# Mutating a nanobody against an AsnC/Lrp ligand-binding domain

The target was an AsnC/Lrp ligand binding domain-containing transcription regulator from unclassified Nitrososphaerota, possibly just one domain of it.

Target sequence: MSKAFVLLNCDIGSHDTIIDELLTFKGVSYAHKTHGVYDIIVMLELSSQQELRIGIEKIRRMDALRSSLTLIVTKE

Starting nanobody, numbered sequentially along the chain: QVQLVESGGGLVQAGGSLRLSCAASGRTSSLYAMGWFRQAQGKEREFVATIFLRSGFTYYTNSVKGRFTISRDDATNTVYLQMNSLKPEDTAIYYCAATDSLYGKKPDEASAYDYWGQGTQVTVSS

Predicted structure:
């Protein structure tokens, strides 16, 4: 399994809608509000690096996002 | 504990419409999502639609997009499924489902839902 964390900033008032939509996406394991520089953290887990990149792109294309940062998980 | 009661099922000709209702009672203030599943004879229960109660975001299985609309009445804890352009393939028992949390599970998985109604039959004739 290939994993990534995506950190998101979003428009004011859009957190609940973004989180609920994210929970419908393939490979999204969880999505949570955060306090700090970013508003939301998302974990993606998919069967390949190619599927992982597709999932990340789908997230980045969501409405109401201001910015994102992707952290791809490496093996130990 | 939450109780769910479906209504509105029946017999309808292909191309027709029906509106299903699901009334929630009991400890409903913690509900996160409510939705509809259906089970045709000889098949496994399948996802139809869900609504996230806090955000109002709606999600549908592909085969019903554009034909079915899930909605809610905030005042009465009731969720509706408006089914238009019905096809014989939509024939099934329709179940209302609800949950306090989706953590670790997807909204299109039956295992994500803790509370279930008894079902209402929808039959679409050709």
């Amino acid at each position: 399994m290939s994993k990534a964390f995506v950190l998101l900033n979003c428009d004011i008032g859009s957190h609940d809608t973004i989180i609920d939509e994210l929970l419908t996406f393939k490979g999204v394991s969880y999505a949570h509000k955060t306090h700090g520089v970013y508003d939301i953290i998302v974990m993606l887990e998919l069967s390949s690096q190619q599927e992982l990149r597709i999932g990340i792109e789908k997230i980045r294309r969501m409405d109401a996002l201001r910015s994102s940062l992707t952290l791809i998980v490496t093996k130990e | 504990q939450v109780q769910l009661v479906e209504s509105g099922g029946g017999l309808v000709q292909a191309g027709g419409s029906l509106r299903l209702s699901c009334a929630a009672s009991g400890r409903t203030s913690s509900l996160y999502a409510m939705g509809w599943f259906r089970q045709a004879q000889g098949k496994e229960r399948e996802f139809v639609a869900t609504i996230f109660l806090r955000s109002g975001f709606t999600y549908y299985t592909n085969s019903v997009k554009g034909r079915f609309t899930i909605s809610r009445d905030d005042a009465t804890n009731t969720v509706y499924l408006q089914m238009n352009s019905l096809k014989p393939e939509d024939t099934a028992i329709y179940y209302c489902a609800a949950t306090d949390s989706l953590y670790g599970k997807k909204p299109d998985e039956a295992s994500a839902y803790d509370y279930w109604g008894q079902g209402t039959q929808v039959t679409v004739s050709s």

All structures and changes in binding here came from computation, and none was measured.

## CDR2 and the target helix

The first variant of the nanobody, Ser55Gly with Tyr59Leu, was flagged as sharply down in predicted affinity. In the starting template, Ser55 lay against target Asp16 and Thr17 and hydrogen-bonded to target Asp20, while Tyr59 rested on target Thr24. The variant could not be placed reliably. Glycine has no hydroxyl to offer a carboxylate and leucine has no flat ring, so either mutation might have been responsible.

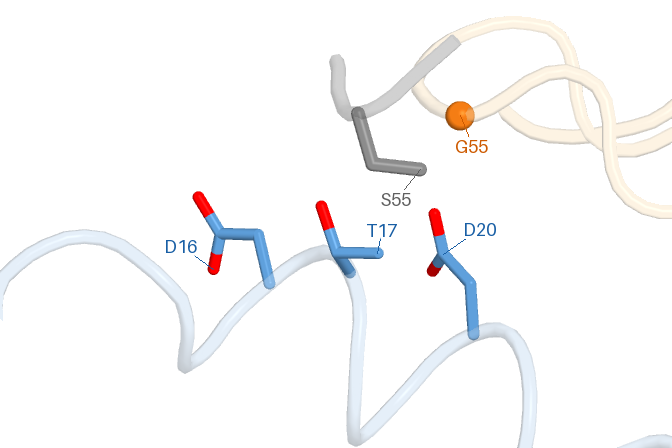
Ser55Gly beside target Asp16, Thr17 and Asp20, with the old side chain in gray, the new residue in orange and the target in blue. Here and below, any dashes link polar atoms that lie close in one sampled model; a bond that most other predictions lack is treated as absent in the text.

Tyr59Trp with Pro107Asp: a much worse predicted binder, again without a dependable pose. Pro107, in CDR3, had covered target Leu23 and Thr24. Aspartate would bring a charge to that largely nonpolar patch, and tryptophan may have been too bulky beside the same threonine.

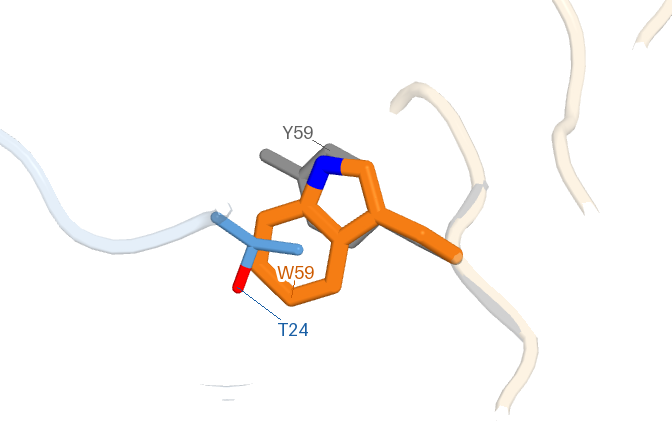
Tyr59Trp near target Thr24, with the variant overlaid on the template's pose.

## CDR3 and the target strand

The Tyr103Asp, Gly104His variant was a stronger predicted binder than the template. Tyr103 had packed against target His32, whereas Asp103 hydrogen-bonded to it and also contacted target Tyr30. Gly104 had only grazed target Ser29, but His104 made a backbone-to-backbone hydrogen bond with it and leaned on Tyr30.

A carboxylate is a natural partner for a histidine NH, and an imidazole gives a tyrosine ring a flat surface to meet, so both mutations plausibly helped. Elsewhere, Phe52 gained contact with target Leu23, and Lys106 lost its bond to the backbone of target Val28. This variant became the template.

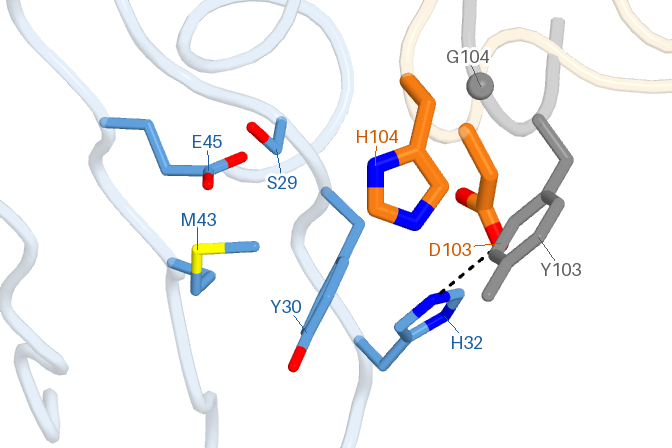
Tyr103Asp and Gly104His with target Ser29, Tyr30, His32, Met43 and Glu45.

## The acidic patch and the strand

In the presence of Arg54Leu and Phe57Val, predicted binding appeared greatly diminished. In the new template, Arg54 formed salt bridges with target Asp16 and Asp20, while Leu54 made no lasting contact. Val57 kept the contacts of Phe57 with target Asp20 and Glu21 and added Thr17. Lys106 recovered its lost bond, but Tyr32 and Leu102 came off target Leu23, and Ser55 off target Asp16. Removing the positive partner of two aspartates seemed the likeliest cause.

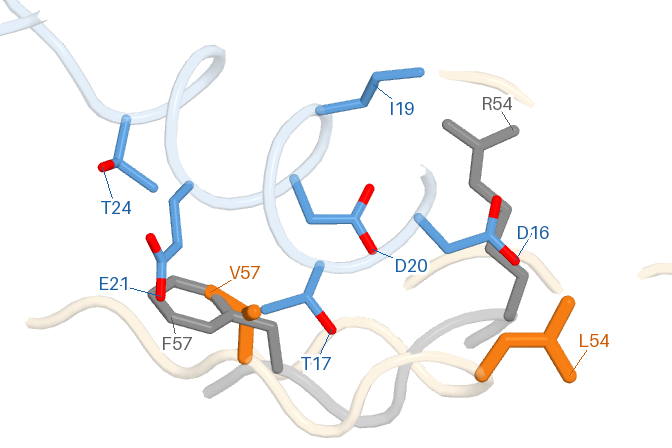
Arg54Leu and Phe57Val along the target helix, including Asp16, Thr17, Asp20 and Glu21.

Next came Leu31Ile with Asp103Tyr, and the verdict was a predicted loss. Neither side chain at 31 touched the target consistently. The restored Tyr103 packed on target His32 but gave up the hydrogen bond and the Tyr30 contact, and Phe52 slipped off target Leu23. This suggested that a short hydrogen-bond acceptor suited position 103 better than a large ring.

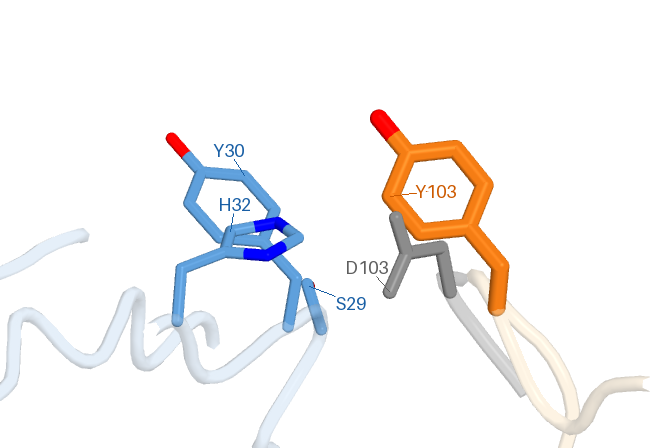
Asp103Tyr facing target Ser29, Tyr30 and His32.

## The loop margins and the helix

Leu31Ile with Ala112Gly seemed to enhance affinity in the prediction. Neither position had a stable contact before or after, and the only other change was that Lys106 lost its bond to the backbone of target Phe25. The contacts did not explain the gain. Both mutations were carried into the template.

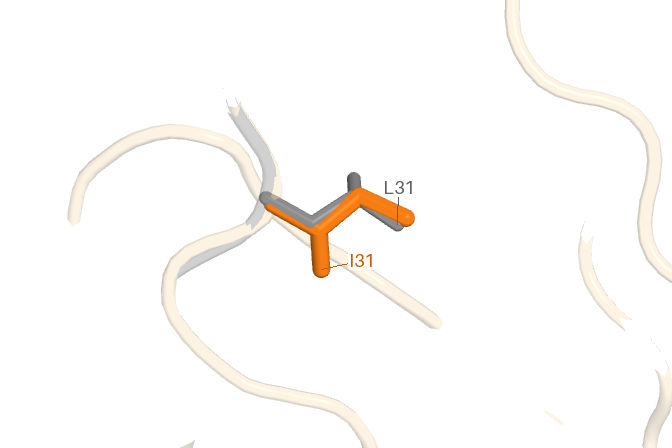
Leu31Ile, with no target residue near enough to be drawn.

Phe57Leu with Pro107Tyr was flagged as up in predicted affinity. Phe57 had lain on target Asp20 and Glu21, while Leu57 sat on Thr17 and Glu21. Tyr107 kept the proline's contact with target Thr24 but not with Leu23. Meanwhile, Ser55 gained packing against target Asp20 and an additional hydrogen bond to it involving backbone. The smaller leucine may have let CDR2 settle closer around that aspartate, although the two mutations were never separated. This became the template.

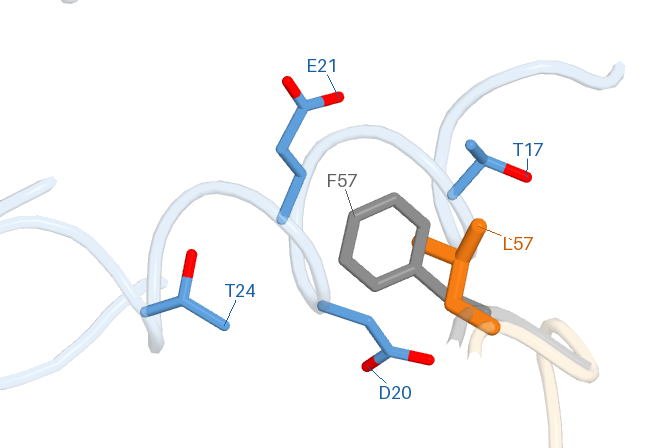
Phe57Leu beside target Thr17, Asp20, Glu21 and Thr24.

## Polar and aromatic contacts across the loops

Arg54Leu with Asp103Val: a far worse predicted binder, with no trustworthy placement on the target. The pair removed the groups that formed salt bridges to target Asp16 and Asp20 and the hydrogen bond to target His32. Aliphatic side chains can supply neither, so both the helix and the strand probably lost an anchor.

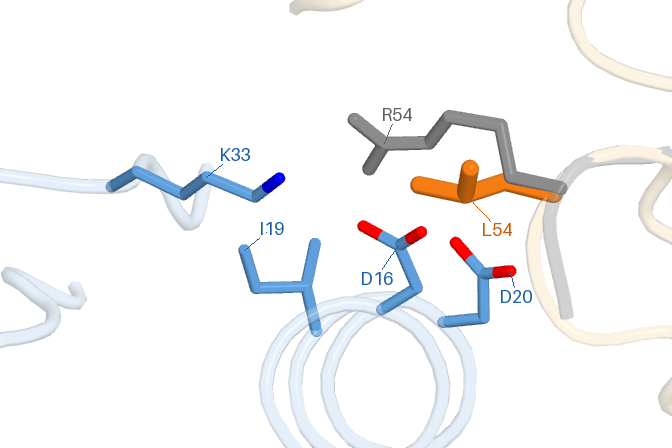
Arg54Leu, overlaid on the template's pose, near target Asp16, Ile19, Asp20 and Lys33.

The Phe52Arg, Gly112Ala variant was a much weaker predicted binder than the template, and its pose was uncertain. Phe52 had spanned target Asp20, Leu23 and Thr24. Arginine might look attractive near an aspartate, but it would replace a broad nonpolar face with a flexible, charged chain. Alanine at 112 had been compatible with a defined pose earlier, which made position 52 the stronger suspect.

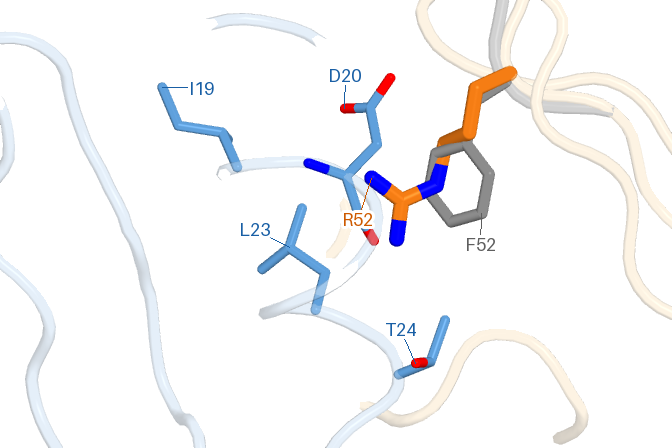
Phe52Arg, overlaid on the template's pose, with target Ile19, Asp20, Leu23 and Thr24.

In the presence of Tyr32Asn and Tyr59His, modelled binding appeared diminished. Tyr32, in CDR1, had hydrogen-bonded to target Asp20 and packed on Leu23, but Asn32 only brushed them. His59 kept the contact with target Thr24, while Leu57 lost target Thr17. Asparagine can donate a hydrogen bond, yet it was probably too short to do so here.

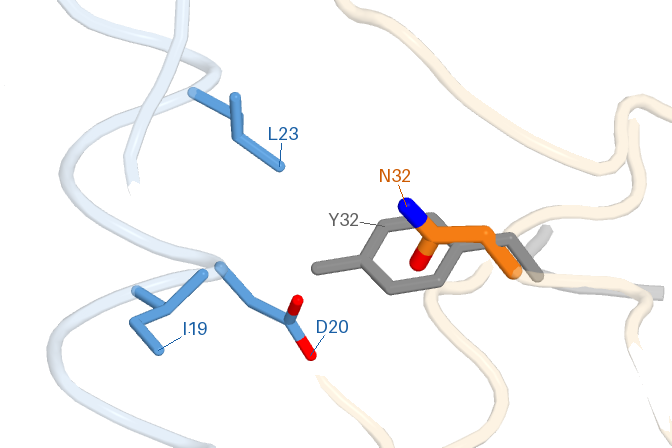
Tyr32Asn opposite target Ile19, Asp20 and Leu23.

For Asp103Glu with His104Gly, the verdict was a large predicted loss. Glu103 retained both the hydrogen bond to target His32 and the Tyr30 contact. Gly104 kept the backbone bond to target Ser29, which needs no side chain, but no longer covered Tyr30. Tyr32 gained packing on target Asp20, while Phe52 left target Leu23 and Ser55 left target Asp16. The histidine ring may have mattered, or the longer glutamate may have nudged the binder out of position. Keeping the hydrogen bonds was evidently not enough.

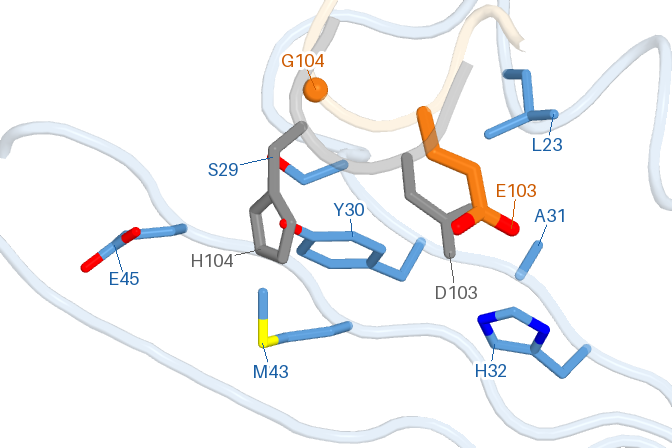
Asp103Glu and His104Gly by the target strand, including Ser29, Tyr30, Ala31 and His32.

## Around target Asp20 and Leu23

Arg54Met with Ser55Asn seemed to diminish predicted affinity severely, leaving no credible pose. Both original residues had engaged target Asp16 and Asp20. Methionine has much of arginine's length without its charge, and asparagine may not have fitted where the small serine bonded to Asp20.

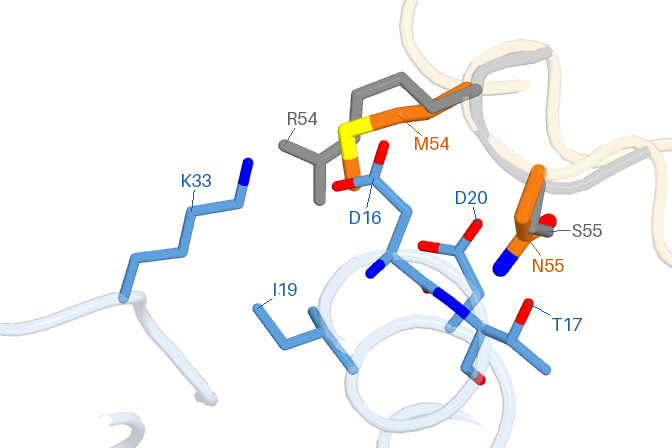
Arg54Met and Ser55Asn, overlaid on the template's pose, near target Asp16, Thr17, Asp20 and Lys33.

Phe52Tyr with Leu102Thr was flagged as far down in predicted affinity, and the complex was poorly defined. Leu102 had only lightly touched target Leu23 and Ser29, whereas Phe52 packed on three helix residues. A hydroxyl added to that ring could have been crowded or buried without a partner, though the more polar threonine might also have unsettled CDR3.

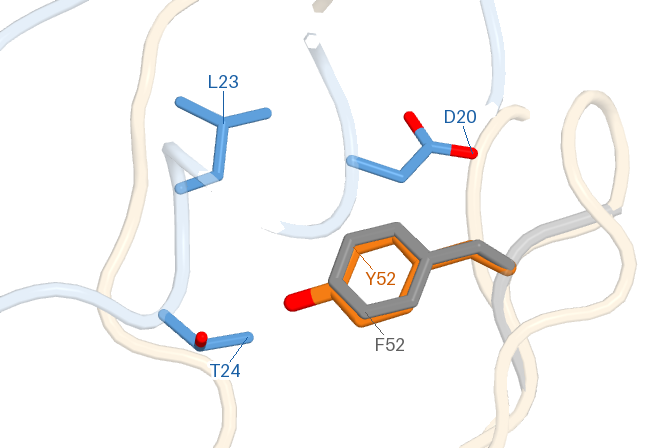
Phe52Tyr, overlaid on the template's pose, against target Asp20, Leu23 and Thr24.

Tyr32Trp with Leu57Asn: a much worse predicted binder, with no settled position. Tryptophan kept an aromatic ring but lacked the hydroxyl suited to bonding with target Asp20. Asparagine put a polar amide where leucine had packed on target Thr17 and Glu21. Either could have disturbed the fit.

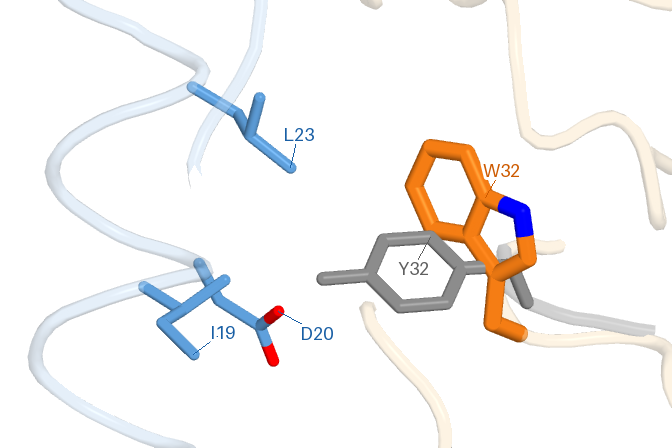
Tyr32Trp, overlaid on the template's pose, near target Ile19, Asp20 and Leu23.

The Arg54Thr, Ser55Lys variant was a far weaker predicted binder than the template and could not be positioned with confidence. It kept a positive charge in CDR2 but moved it along by one residue. Threonine was unable to form salt bridges with target Asp16 and Asp20, and lysine was probably too long for the serine's place. Charge alone apparently did not substitute for geometry.

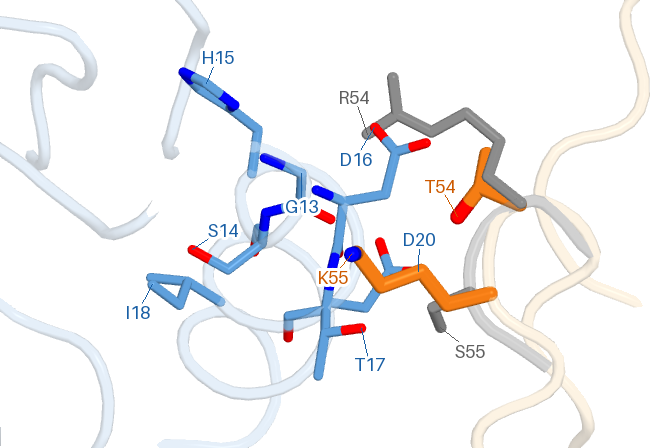
Arg54Thr and Ser55Lys, overlaid on the template's pose, beside target residues including Asp16, Thr17 and Asp20.

## Between the helix and the strand

In the presence of Tyr32Ser and Asp103Tyr, predicted binding appeared strongly diminished, with no reliable pose. Serine kept a hydroxyl but lost the ring that had carried it to target Asp20 and covered Leu23. Tyr103 had already lacked the hydrogen bond to target His32 in an earlier variant, so two polar contacts were probably lost together.

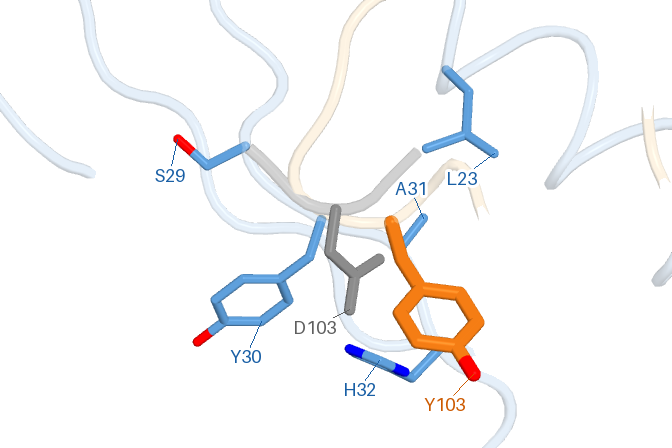
Asp103Tyr with target Leu23, Ser29, Tyr30, Ala31 and His32.

For Leu102Arg with Asp103Tyr, the verdict was a heavy predicted loss, and the pose was again unresolved. Besides removing the carboxylate that bonded to target His32, this put a long, charged side chain where leucine had skimmed target Leu23 and Ser29. That mismatch may have compounded the change at 103.

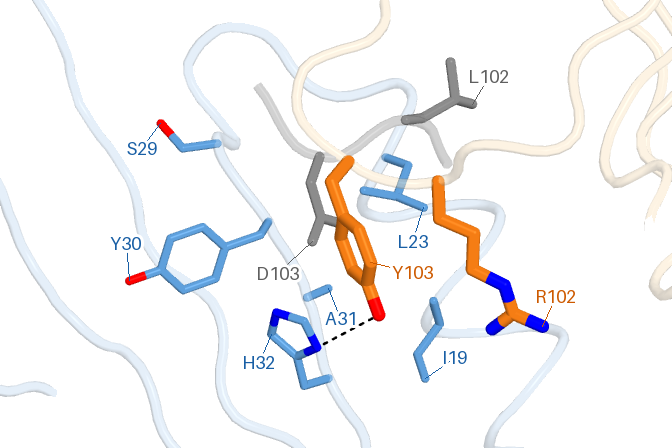
Leu102Arg and Asp103Tyr near target Ile19, Leu23, Ser29, Tyr30 and His32.

## What this target wants from a binder

The best design carried Leu31Ile, Phe57Leu, Tyr103Asp, Gly104His, Pro107Tyr and Ala112Gly. It was predicted to bind far better than the starting nanobody, with a confidently modelled interface.

Final sequence: QVQLVESGGGLVQAGGSLRLSCAASGRTSSIYAMGWFRQAQGKEREFVATIFLRSGLTYYTNSVKGRFTISRDDATNTVYLQMNSLKPEDTAIYYCAATDSLDHKKYDEASGYDYWGQGTQVTVSS

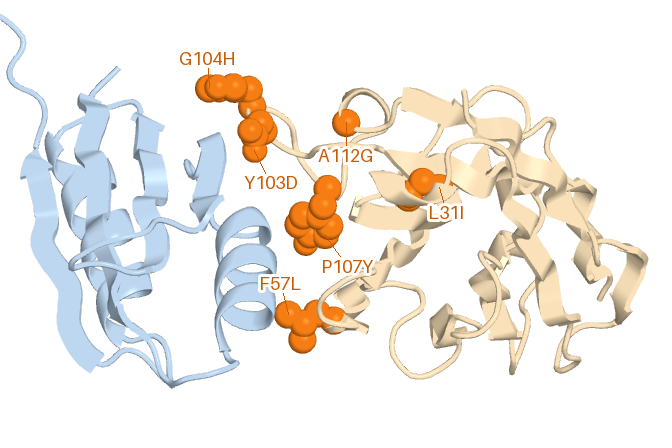
The final complex, with the target in pale blue, the binder in pale orange and the side chains that differ from the start as orange spheres.

Mutations always came in pairs, so preferences at single positions are inferences. On the helix, the predictions favored surrounding target Asp20 with three complementary residues: a long cation at 54 that also reached target Asp16, a small hydroxyl at 55, and a tyrosine at 32 that also covered target Leu23. Every variant that replaced one of these fared worse. Arg54 was favored despite lying near the like charge of target Lys33.

Along the rest of the helix, they favored an unsubstituted phenyl ring at 52 over target Leu23 and Thr24, tyrosines at 59 and 107 against Thr24, and a medium-sized aliphatic residue at 57 on target Thr17 and Glu21. On the strand, they favored a short carboxylate at 103 for target His32, with a histidine at 104 that packed on target Tyr30 and paired its backbone with Ser29. Ile31 and Gly112 arrived with a predicted gain but had no evident role in contacts.

The predictions argued against neutralizing or moving the charge at 54, resizing residues 32 or 55, and removing the ring at 104. They also disfavored charged or more polar side chains at 52, 57 and 102, and a negative charge at 107.